# Reshaping a minibinder against a RhuM family protein

The starting design was a 65-residue minibinder with a long first helix, two strands and a second helix. It had no confidently predicted position on its target, a bacterial virulence protein of the RhuM family, represented here by what may be a single domain.

Target sequence: MENKTYILIYQLEDGKTKIDVRLENETVWMTQKAIAELYQKGVITINEHIKNIYAEGELEENRTIRENRIVQTEGNREVERTVRFYDLELIIAVGYRVRSSRGTQFRRWATERLNEYLVKVDCQH

Starting binder: EKKFSERKKEALYFIVQTFFSIFRRKLNSGNPPYLLVFFNGEWEKIESSEDLEKFFEKFLEEIKQ

Modelled complex:
């Protein structure tokens, strides 16, 4: 299980939109677009939540962001782009701020785990 | 450390189940989506409910470890 990588790419009905979710080192990494799809919100809204999370000091950028190069086809050429991925802690933090049906589903799931995992922040060792 | 690993597994399960639920709902649409998965060094294309269930079984086996 250690150091295994899975990538989930969900192709939307329009045939153009791809969602990239990566599981590495026992955590999850998602782009802003993937987070937006997860929570049923626009990318602009997700970006605003992310900025506020960092500005308020809830999480540190250097611990919750990484950048990967990916290859994208643009016209008849392949182009490498640096894409920012956000880790599981950031994804969870966004979930607490999002007002959508999936945001509500996330918070209910998180509430069910409060006694076990997510609320045990004070029990982190 | 193990408690954090369990939280990661449960959050991962939620995220994957959410995307599978979206995909499953759209399989019967007139222009269904597909899912590309990179798993254990190989790409798989999931286009049907049967493909999805087979992959989900493999995914569950992996995260139990």
């Amino acid at each position: 299980m250690e150091n295994k990588t899975y990538i989930l790419i969900y192709q939307l009905e329009d045939g153009k939109t791809k969602i990239d979710v990566r599981l590495e080192n026992e955590t999850v990494w998602m782009t802003q677009k993937a987070i937006a799809e997860l929570y049923q919100k626009g990318v602009i809204t997700i970006n605003e939540h992310i900025k506020n999370i960092y500005a308020e000091g809830e999480l540190e950028e250097n611990r919750t962001i990484r950048e990967n190069r990916i290859v994208q086809t643009e016209g008849n050429r392949e182009v490498e782009r640096t894409v920012r991925f956000y880790d599981l802690e950031l994804i969870i933090a966004v979930g607490y701020r999002v007002r959508s049906s999936r945001g509500t589903q996330f918070r209910r799931w998180a509430t069910e785990r409060l006694n076990e995992y997510l609320v045990k922040v004070d029990c982190q060792h | 450390e193990k408690k954090f690993s369990e939280r990661k597994k449960e959050a991962l399960y939620f995220i994957v189940q959410t995307f599978f639920s979206i995909f499953r709902r759209k399989l019967n649409s007139g222009n269904p989506p597909y899912l590309l998965v990179f798993f254990n060094g190989e790409w798989e294309k999931i286009e049907s409910s049967e493909d999805l269930e087979k992959f989900f079984e493999k995914f569950l086996e992996e995260i139990k470890q």

Every structure and outcome below was computed from a modelled interface, and none was measured. Each trial mutated the binder and compared the result with the running best, initially the starting design.

## Trial 1

K3R changed the binder's opening loop, and E10D, Y13L and F14Y its first helix. None of the old residues had reliable contacts. From what the model said, these mutations likely had little effect on binding. The variant also lacked a dependable placement and was not kept.

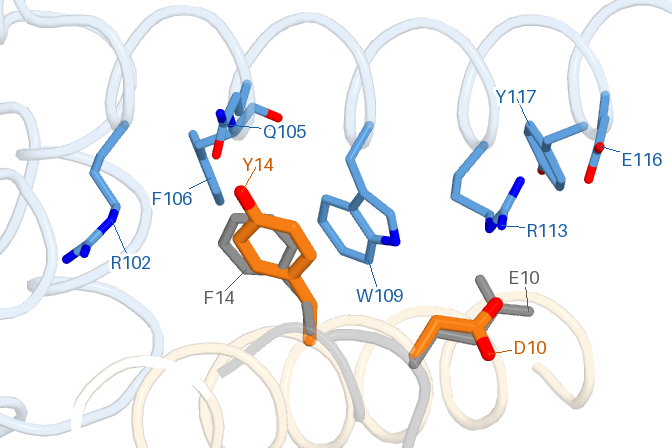
Binder F14Y and E10D with target F106, W109, R113 and Y117; old side chains are gray, new ones orange and target residues blue. Throughout, dashed lines are the polar contacts of just the one model drawn; the text follows the consensus of the predictions, so the two can differ.

## Trial 2

E10D in the first helix was combined with F39L in the first strand and the loop mutations N31E and N40S, all at positions without known partners. Predicted binding went down. With neither design placed reliably, contacts could not explain why.

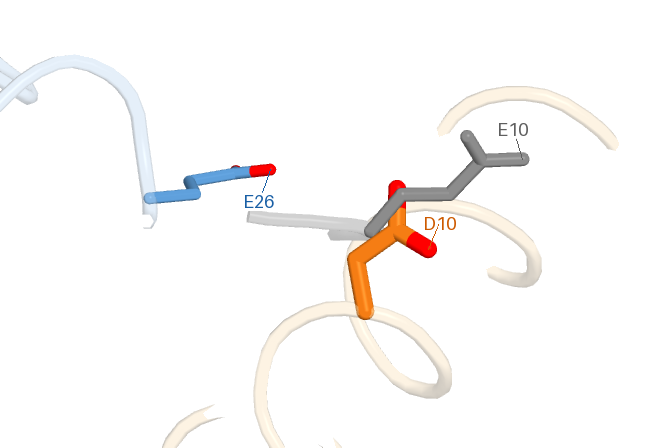
Binder E10D with target E26, the old binder overlaid on the new pose.

## Trial 3

T18F put an aromatic ring on the first helix, and L35M a more flexible side chain on the first strand. Neither old residue had established contacts. The computed consequence was that binding worsened. The placement remained too uncertain to suggest a cause.

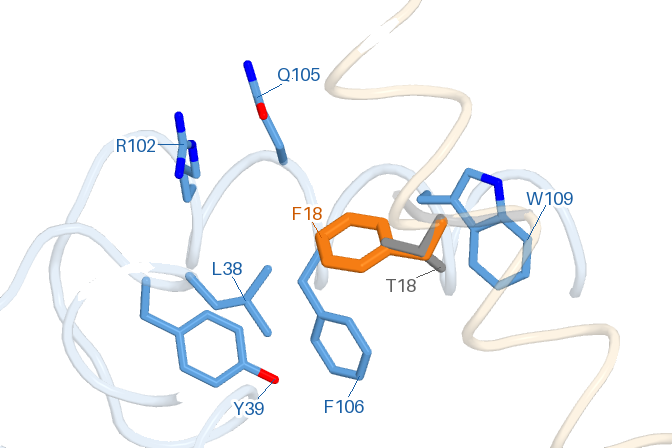
Binder T18F with target L38, Y39, F106 and W109, the old binder overlaid on the new pose.

## Trial 4

E10I and E62Q each removed a negative charge, one from each helix, at positions with no defined partners. Their predicted effect on binding was about neutral. The binder still had no settled position, and the starting design remained the running best.

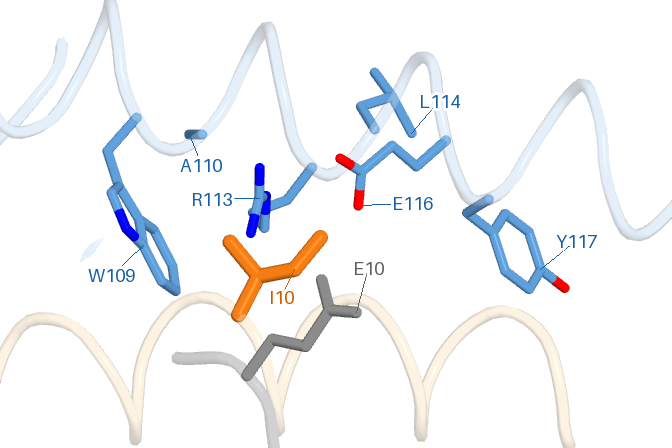
Binder E10I with target W109, R113 and Y117.

## Trial 5

L12Q, F14Y and F23L altered the first helix, and P32L the loop after it. The old residues had no trustworthy contacts. For this combination, predicted binding to the target was far higher, and it became the running best.

The binder now had a confident placement. Its Q12 hydrogen-bonded to the backbone of target E24, E26 and T27. Its Y14 lay against target F106 and W109 and hydrogen-bonded to the F106 backbone, while its L23 and L32 both met target Y10. Polar anchors combined with hydrophobic packing plausibly settled the pose. No single mutation could be credited, and F14Y had not sufficed in trial 1.

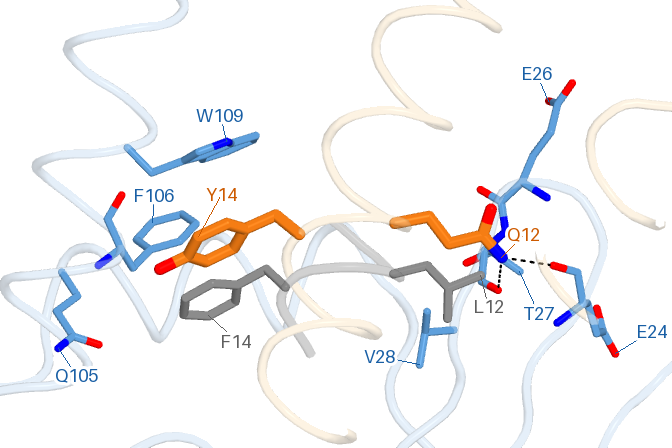
Binder L12Q and F14Y with target E24, E26, T27, F106 and W109.

## Trial 6

The mutations were R7L, I22L, L35F and F38W. In the binder's first helix, R7 had rested on target Y117, and I22 on target L38 and R102. In its first strand, L35 had grazed target L8, I9 and Y10, and F38 had paired backbones with target I7.

According to the model, the set likely diminished binding greatly. The reliable placement disappeared. Larger rings may have crowded the paired strands, though the helix mutations could also have been responsible.

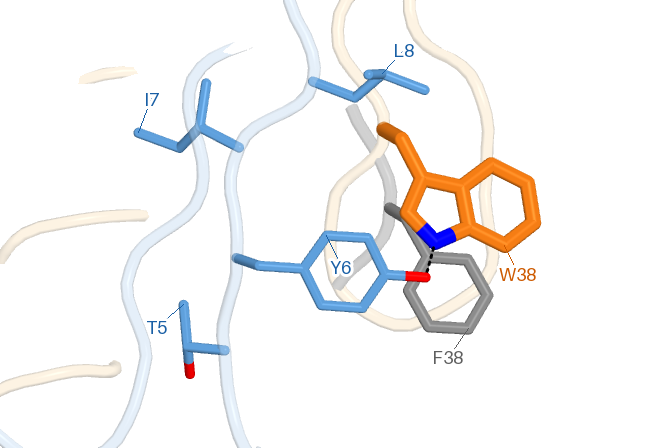
Binder F38W with target T5, Y6, I7 and L8.

## Trial 7

R7P replaced the helix arginine lying on target Y117, and Y34A trimmed a loop tyrosine that brushed target Y10. Predicted binding dropped.

Binder P7 found no stable partner, and A34 only skimmed target Q11. Binder I15 lost target L88 and I91, although K8 and A11 picked up L88. This rearranged packing may have been less favorable, but either mutation could have caused it.

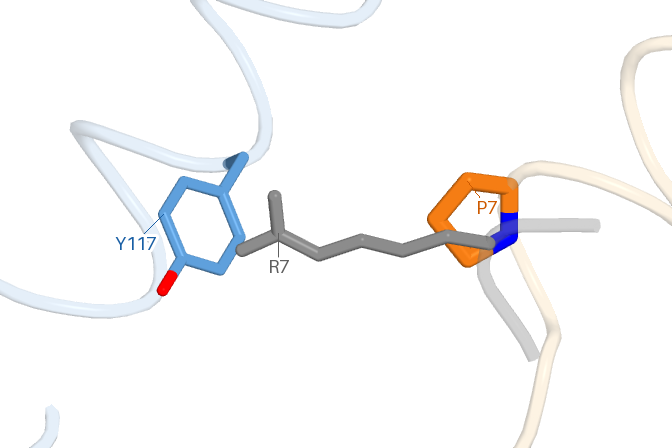
Binder R7P with target Y117.

## Trial 8

K8A, K9E, Y14L and L32E came together. Both binder lysines had touched target E26, Y14 had engaged target F106 and W109, and L32 had covered target Y10. In the calculation, binding worsened sharply.

The pose shifted. Binder A8 still touched target E26, but E9 did not. Binder L14 retained only target F106, and E32 scarcely reached target Y10 and L12. Likely costs included placing an acid near another acid and giving up packing on the target's aromatic rings.

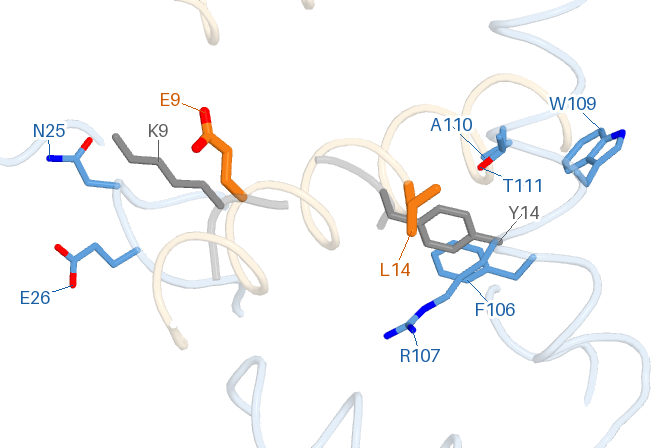
Binder Y14L and K9E with target E26, F106 and W109.

## Trial 9

F19P replaced a first-helix ring nestled among target Y10, V21, M30, E37 and L38. N31D changed a loop residue hydrogen-bonded to target E13. The modelled effect on binding was strongly unfavorable.

The variant could not be placed with confidence. Proline would be expected to disrupt the middle of the helix and vacate the pocket, while aspartate would repel target E13.

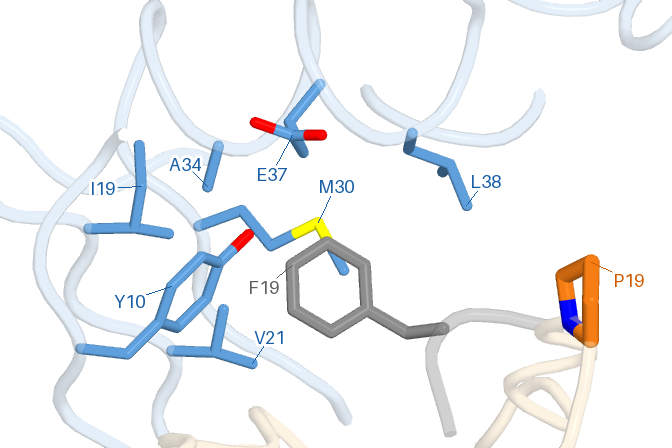
Binder F19P with target Y10, V21, M30, E37 and L38, the variant overlaid on the earlier design's pose.

## Trial 10

The mutations were F4Y, L36R and I63L. Binder F4, in the opening loop, had no lasting contact. Strand residue L36 had paired backbones with target I9, and second-helix I63 had grazed target N25. For this variant, predicted binding was lower.

Binder R36 kept the pairing, Y4 brushed target E89, and L63 had no steady partner. Elsewhere, hydrogen bonds to target E13 and E26 vanished, perhaps outweighing some new packing.

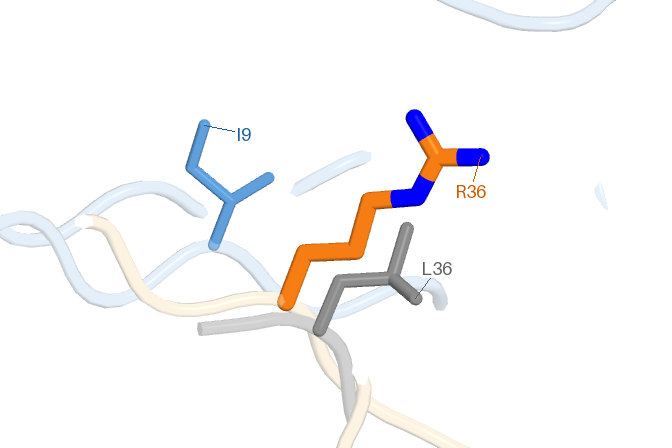
Binder L36R with target I9.

## Trial 11

K8L, F19Y and F20I changed the first helix, and L36V the first strand. Binder K8 had touched target E26, F19 had filled the pocket around target V21 and M30, F20 had met target L8, and L36 had paired with target I9. The model indicated that binding was likely much diminished.

Binder Y19 hydrogen-bonded to target Q11, D20 and E37, but the pose moved. Binder L8 now met target L88, I20 only grazed target I9, and V36 paired with target Y10 instead. The new hydrogen bonds apparently could not compensate for the altered strand pairing and lost contacts.

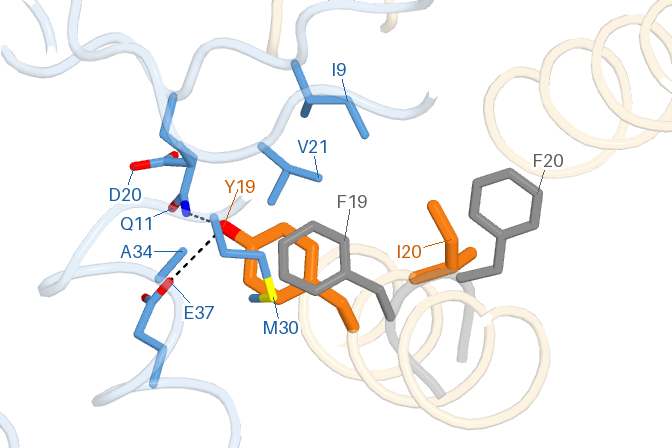
Binder F19Y and F20I with target I9, Q11, D20, V21, M30 and E37.

## Trial 12

E10D shortened a first-helix acid that skimmed target W109 and R113. P33K changed a loop residue without a steady partner, and F59L a second-helix residue resting on target Y6 and L23. Predicted binding went up, and all three were carried into the new running best.

The mutated positions kept essentially the same contacts. Binder A11 gained target L88, and Q12 exchanged backbone bonds to target E24 and E26 for one to N25. The contacts offered no clear explanation for the gain.

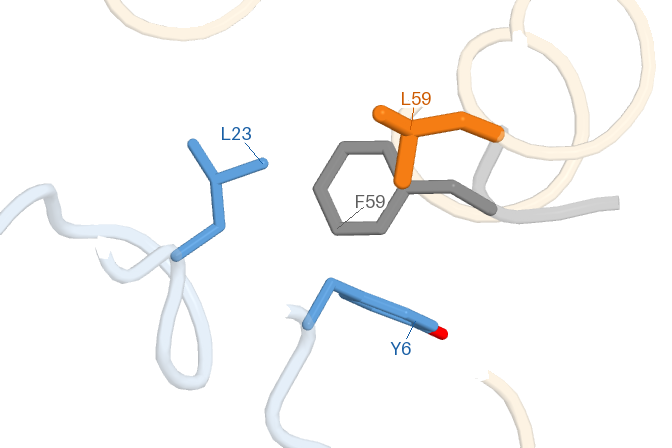
Binder F59L with target Y6 and L23.

## Trial 13

K26D reversed the charge of a first-helix lysine that lay on target Y10 and formed salt bridges with target E13 and E37. It came with L36R, at the strand position paired with target I9. Computed binding worsened greatly.

Binder D26 lost those contacts, whereas R36 preserved the pairing. Since L36R had accompanied a smaller loss in trial 10, facing the target's glutamates with an acid was probably the larger problem.

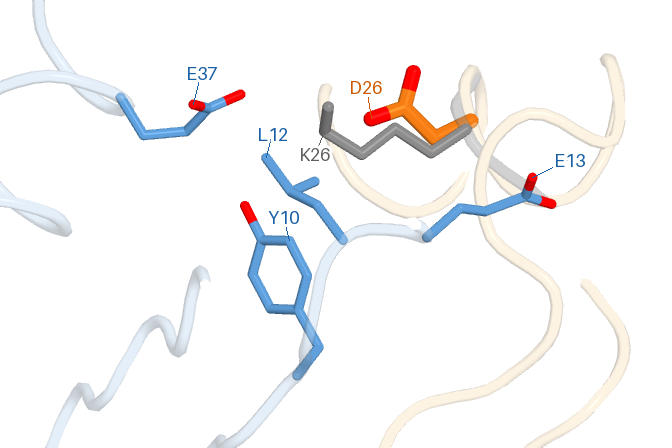
Binder K26D with target Y10, E13 and E37.

## Trial 14

D10S and F19L both changed the first helix. Binder D10 had lightly touched target W109 and R113, and F19 had spanned target Y10, V21, M30 and L38. The predicted effect on binding was very unfavorable.

Binder S10 kept the faint contacts, while L19 stayed in the pocket but no longer reached target Y10. Hydrophobicity alone seemed insufficient there, although losing the acid near target R113 may also have mattered.

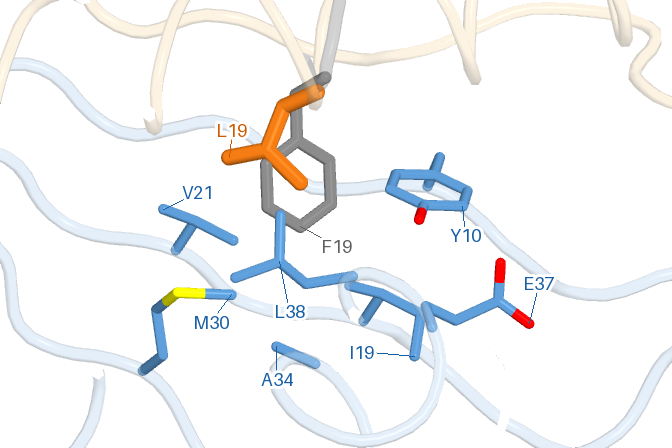
Binder F19L with target Y10, V21, M30 and L38.

## Trial 15

Y14H replaced the helix tyrosine engaging target F106 and W109, and L32M the loop leucine on target Y10. For this pair, modelled binding was roughly steady, and the running best stayed in place.

Binder H14 kept target W109 but lost F106 and its backbone hydrogen bond, while M32 still covered target Y10. Unlike the leucine of trial 8, histidine offered a flat ring to target W109, suggesting that this contact mattered more than the hydrogen bond.

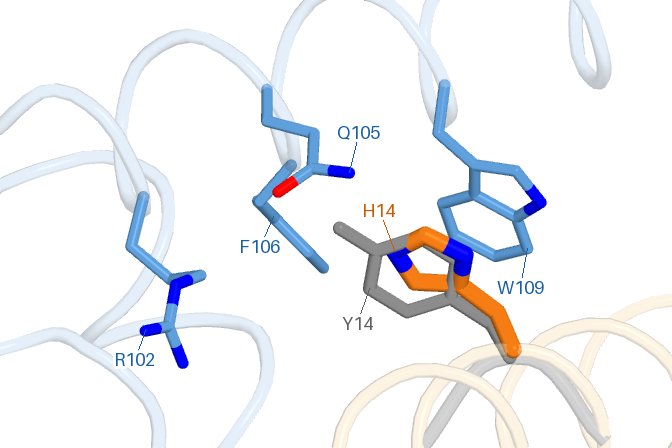
Binder Y14H with target F106 and W109.

## Trial 16

F19E put an acid in place of the ring contacting target Y10, V21, M30 and L38. Y34N changed the loop residue that brushed target Y10. By the model's account, binding likely fell steeply.

No dependable pose remained. Burying a negative charge in a mostly hydrophobic pocket beside target E37 was the likeliest cause, though it was not tested alone.

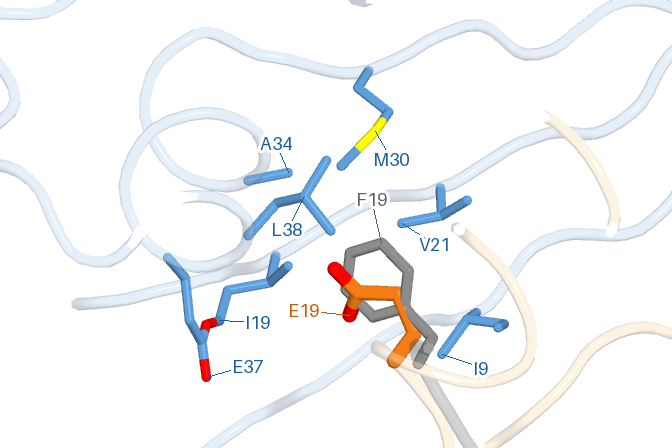
Binder F19E with target V21, M30, E37 and L38.

## Trial 17

R7P and Q12I changed the early first helix. Binder R7 had rested on target Y117. Binder Q12 had touched target L23, E26 and V28 and hydrogen-bonded to the backbone of N25 and T27. Predicted binding rose, making this the running best.

Binder P7 kept target Y117, and I12 nestled among target L23, T27, V28 and L88. Binder K8 gained a hydrogen bond to the backbone of target E26. Isoleucine plausibly suited this largely nonpolar patch, and proline is often tolerated near a helix's start. R7P had accompanied a loss in trial 7, which hinted at Q12I as the source of the gain without isolating it.

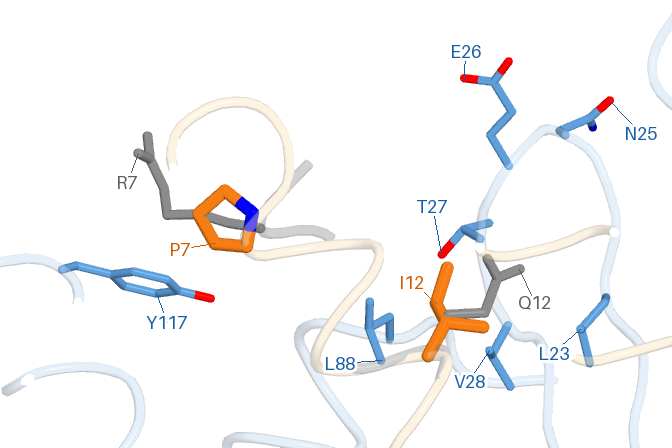
Binder Q12I and R7P with target L23, T27, V28, L88 and Y117.

## Trial 18

A11L enlarged a first-helix residue touching target L88. L35M in the first strand and F56N in the second helix replaced residues lying on target L8. The computed result was much weaker binding.

Binder L11 reached target L88, I92, F106 and W109, but M35 only grazed target I9 and Y10, and N56 had no stable contact. Uncovering target L8 probably outweighed the added packing, although leucine might also have been too bulky at position 11.

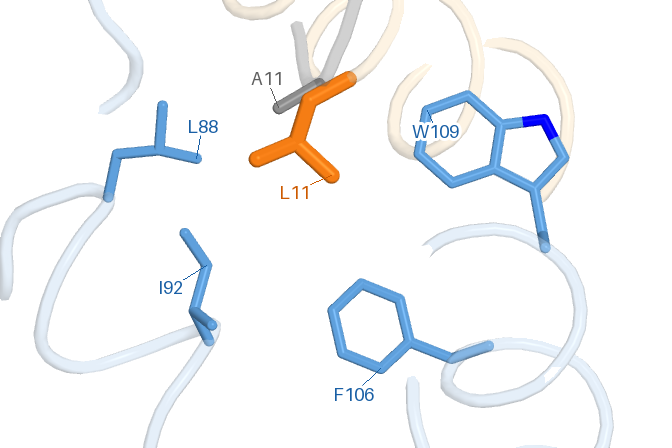
Binder A11L with target L88, I92, F106 and W109.

## What the predictions favor against this target

The overall best came from trial 17. It carried R7P, E10D, L12I, F14Y, F23L, P32L, P33K and F59L, and had a confidently modelled interface and far better predicted binding than the start.

Final binder: EKKFSEPKKDAIYYIVQTFFSILRRKLNSGNLKYLLVFFNGEWEKIESSEDLEKFFEKLLEEIKQ

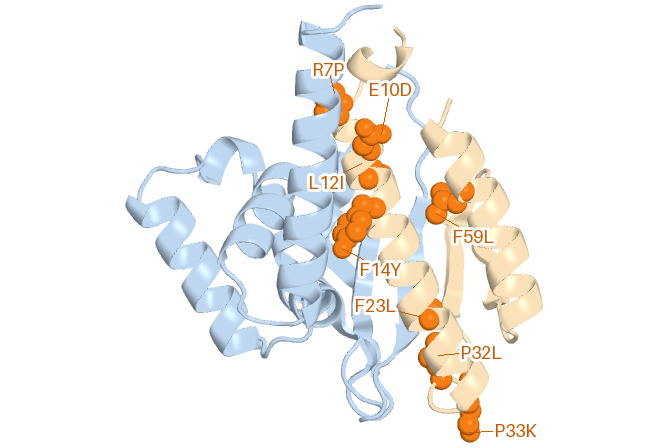
The final complex, with the target pale blue, the binder pale orange and side chains differing from the start as orange spheres.

The predictions favored a helix with hydrophobic side chains fitted to the target's surface. Binder position 19 did best with phenylalanine among target Y10, V21, M30 and L38, since every variant replacing it fared far worse. Position 12 suited isoleucine against target L23, V28 and L88, and position 14 a ring against target W109. Leucines at binder positions 23 and 32 covered target Y10.

Beside the helix, the models favored backbone pairing of binder L36 and F38 with target I9 and I7, and hydrophobic cover of target L8 by binder L35 and F56. On the polar side, they favored lysine at binder position 26 near target E37, and a neutral hydrogen-bonding residue at 31 for target E13.

Because mutations came in groups, these preferences remain inferences. The predictions argued against acids facing target E13, E26 or E37, proline in the middle of the helix, and extra contacts gained at the expense of strand pairing or existing hydrophobic packing.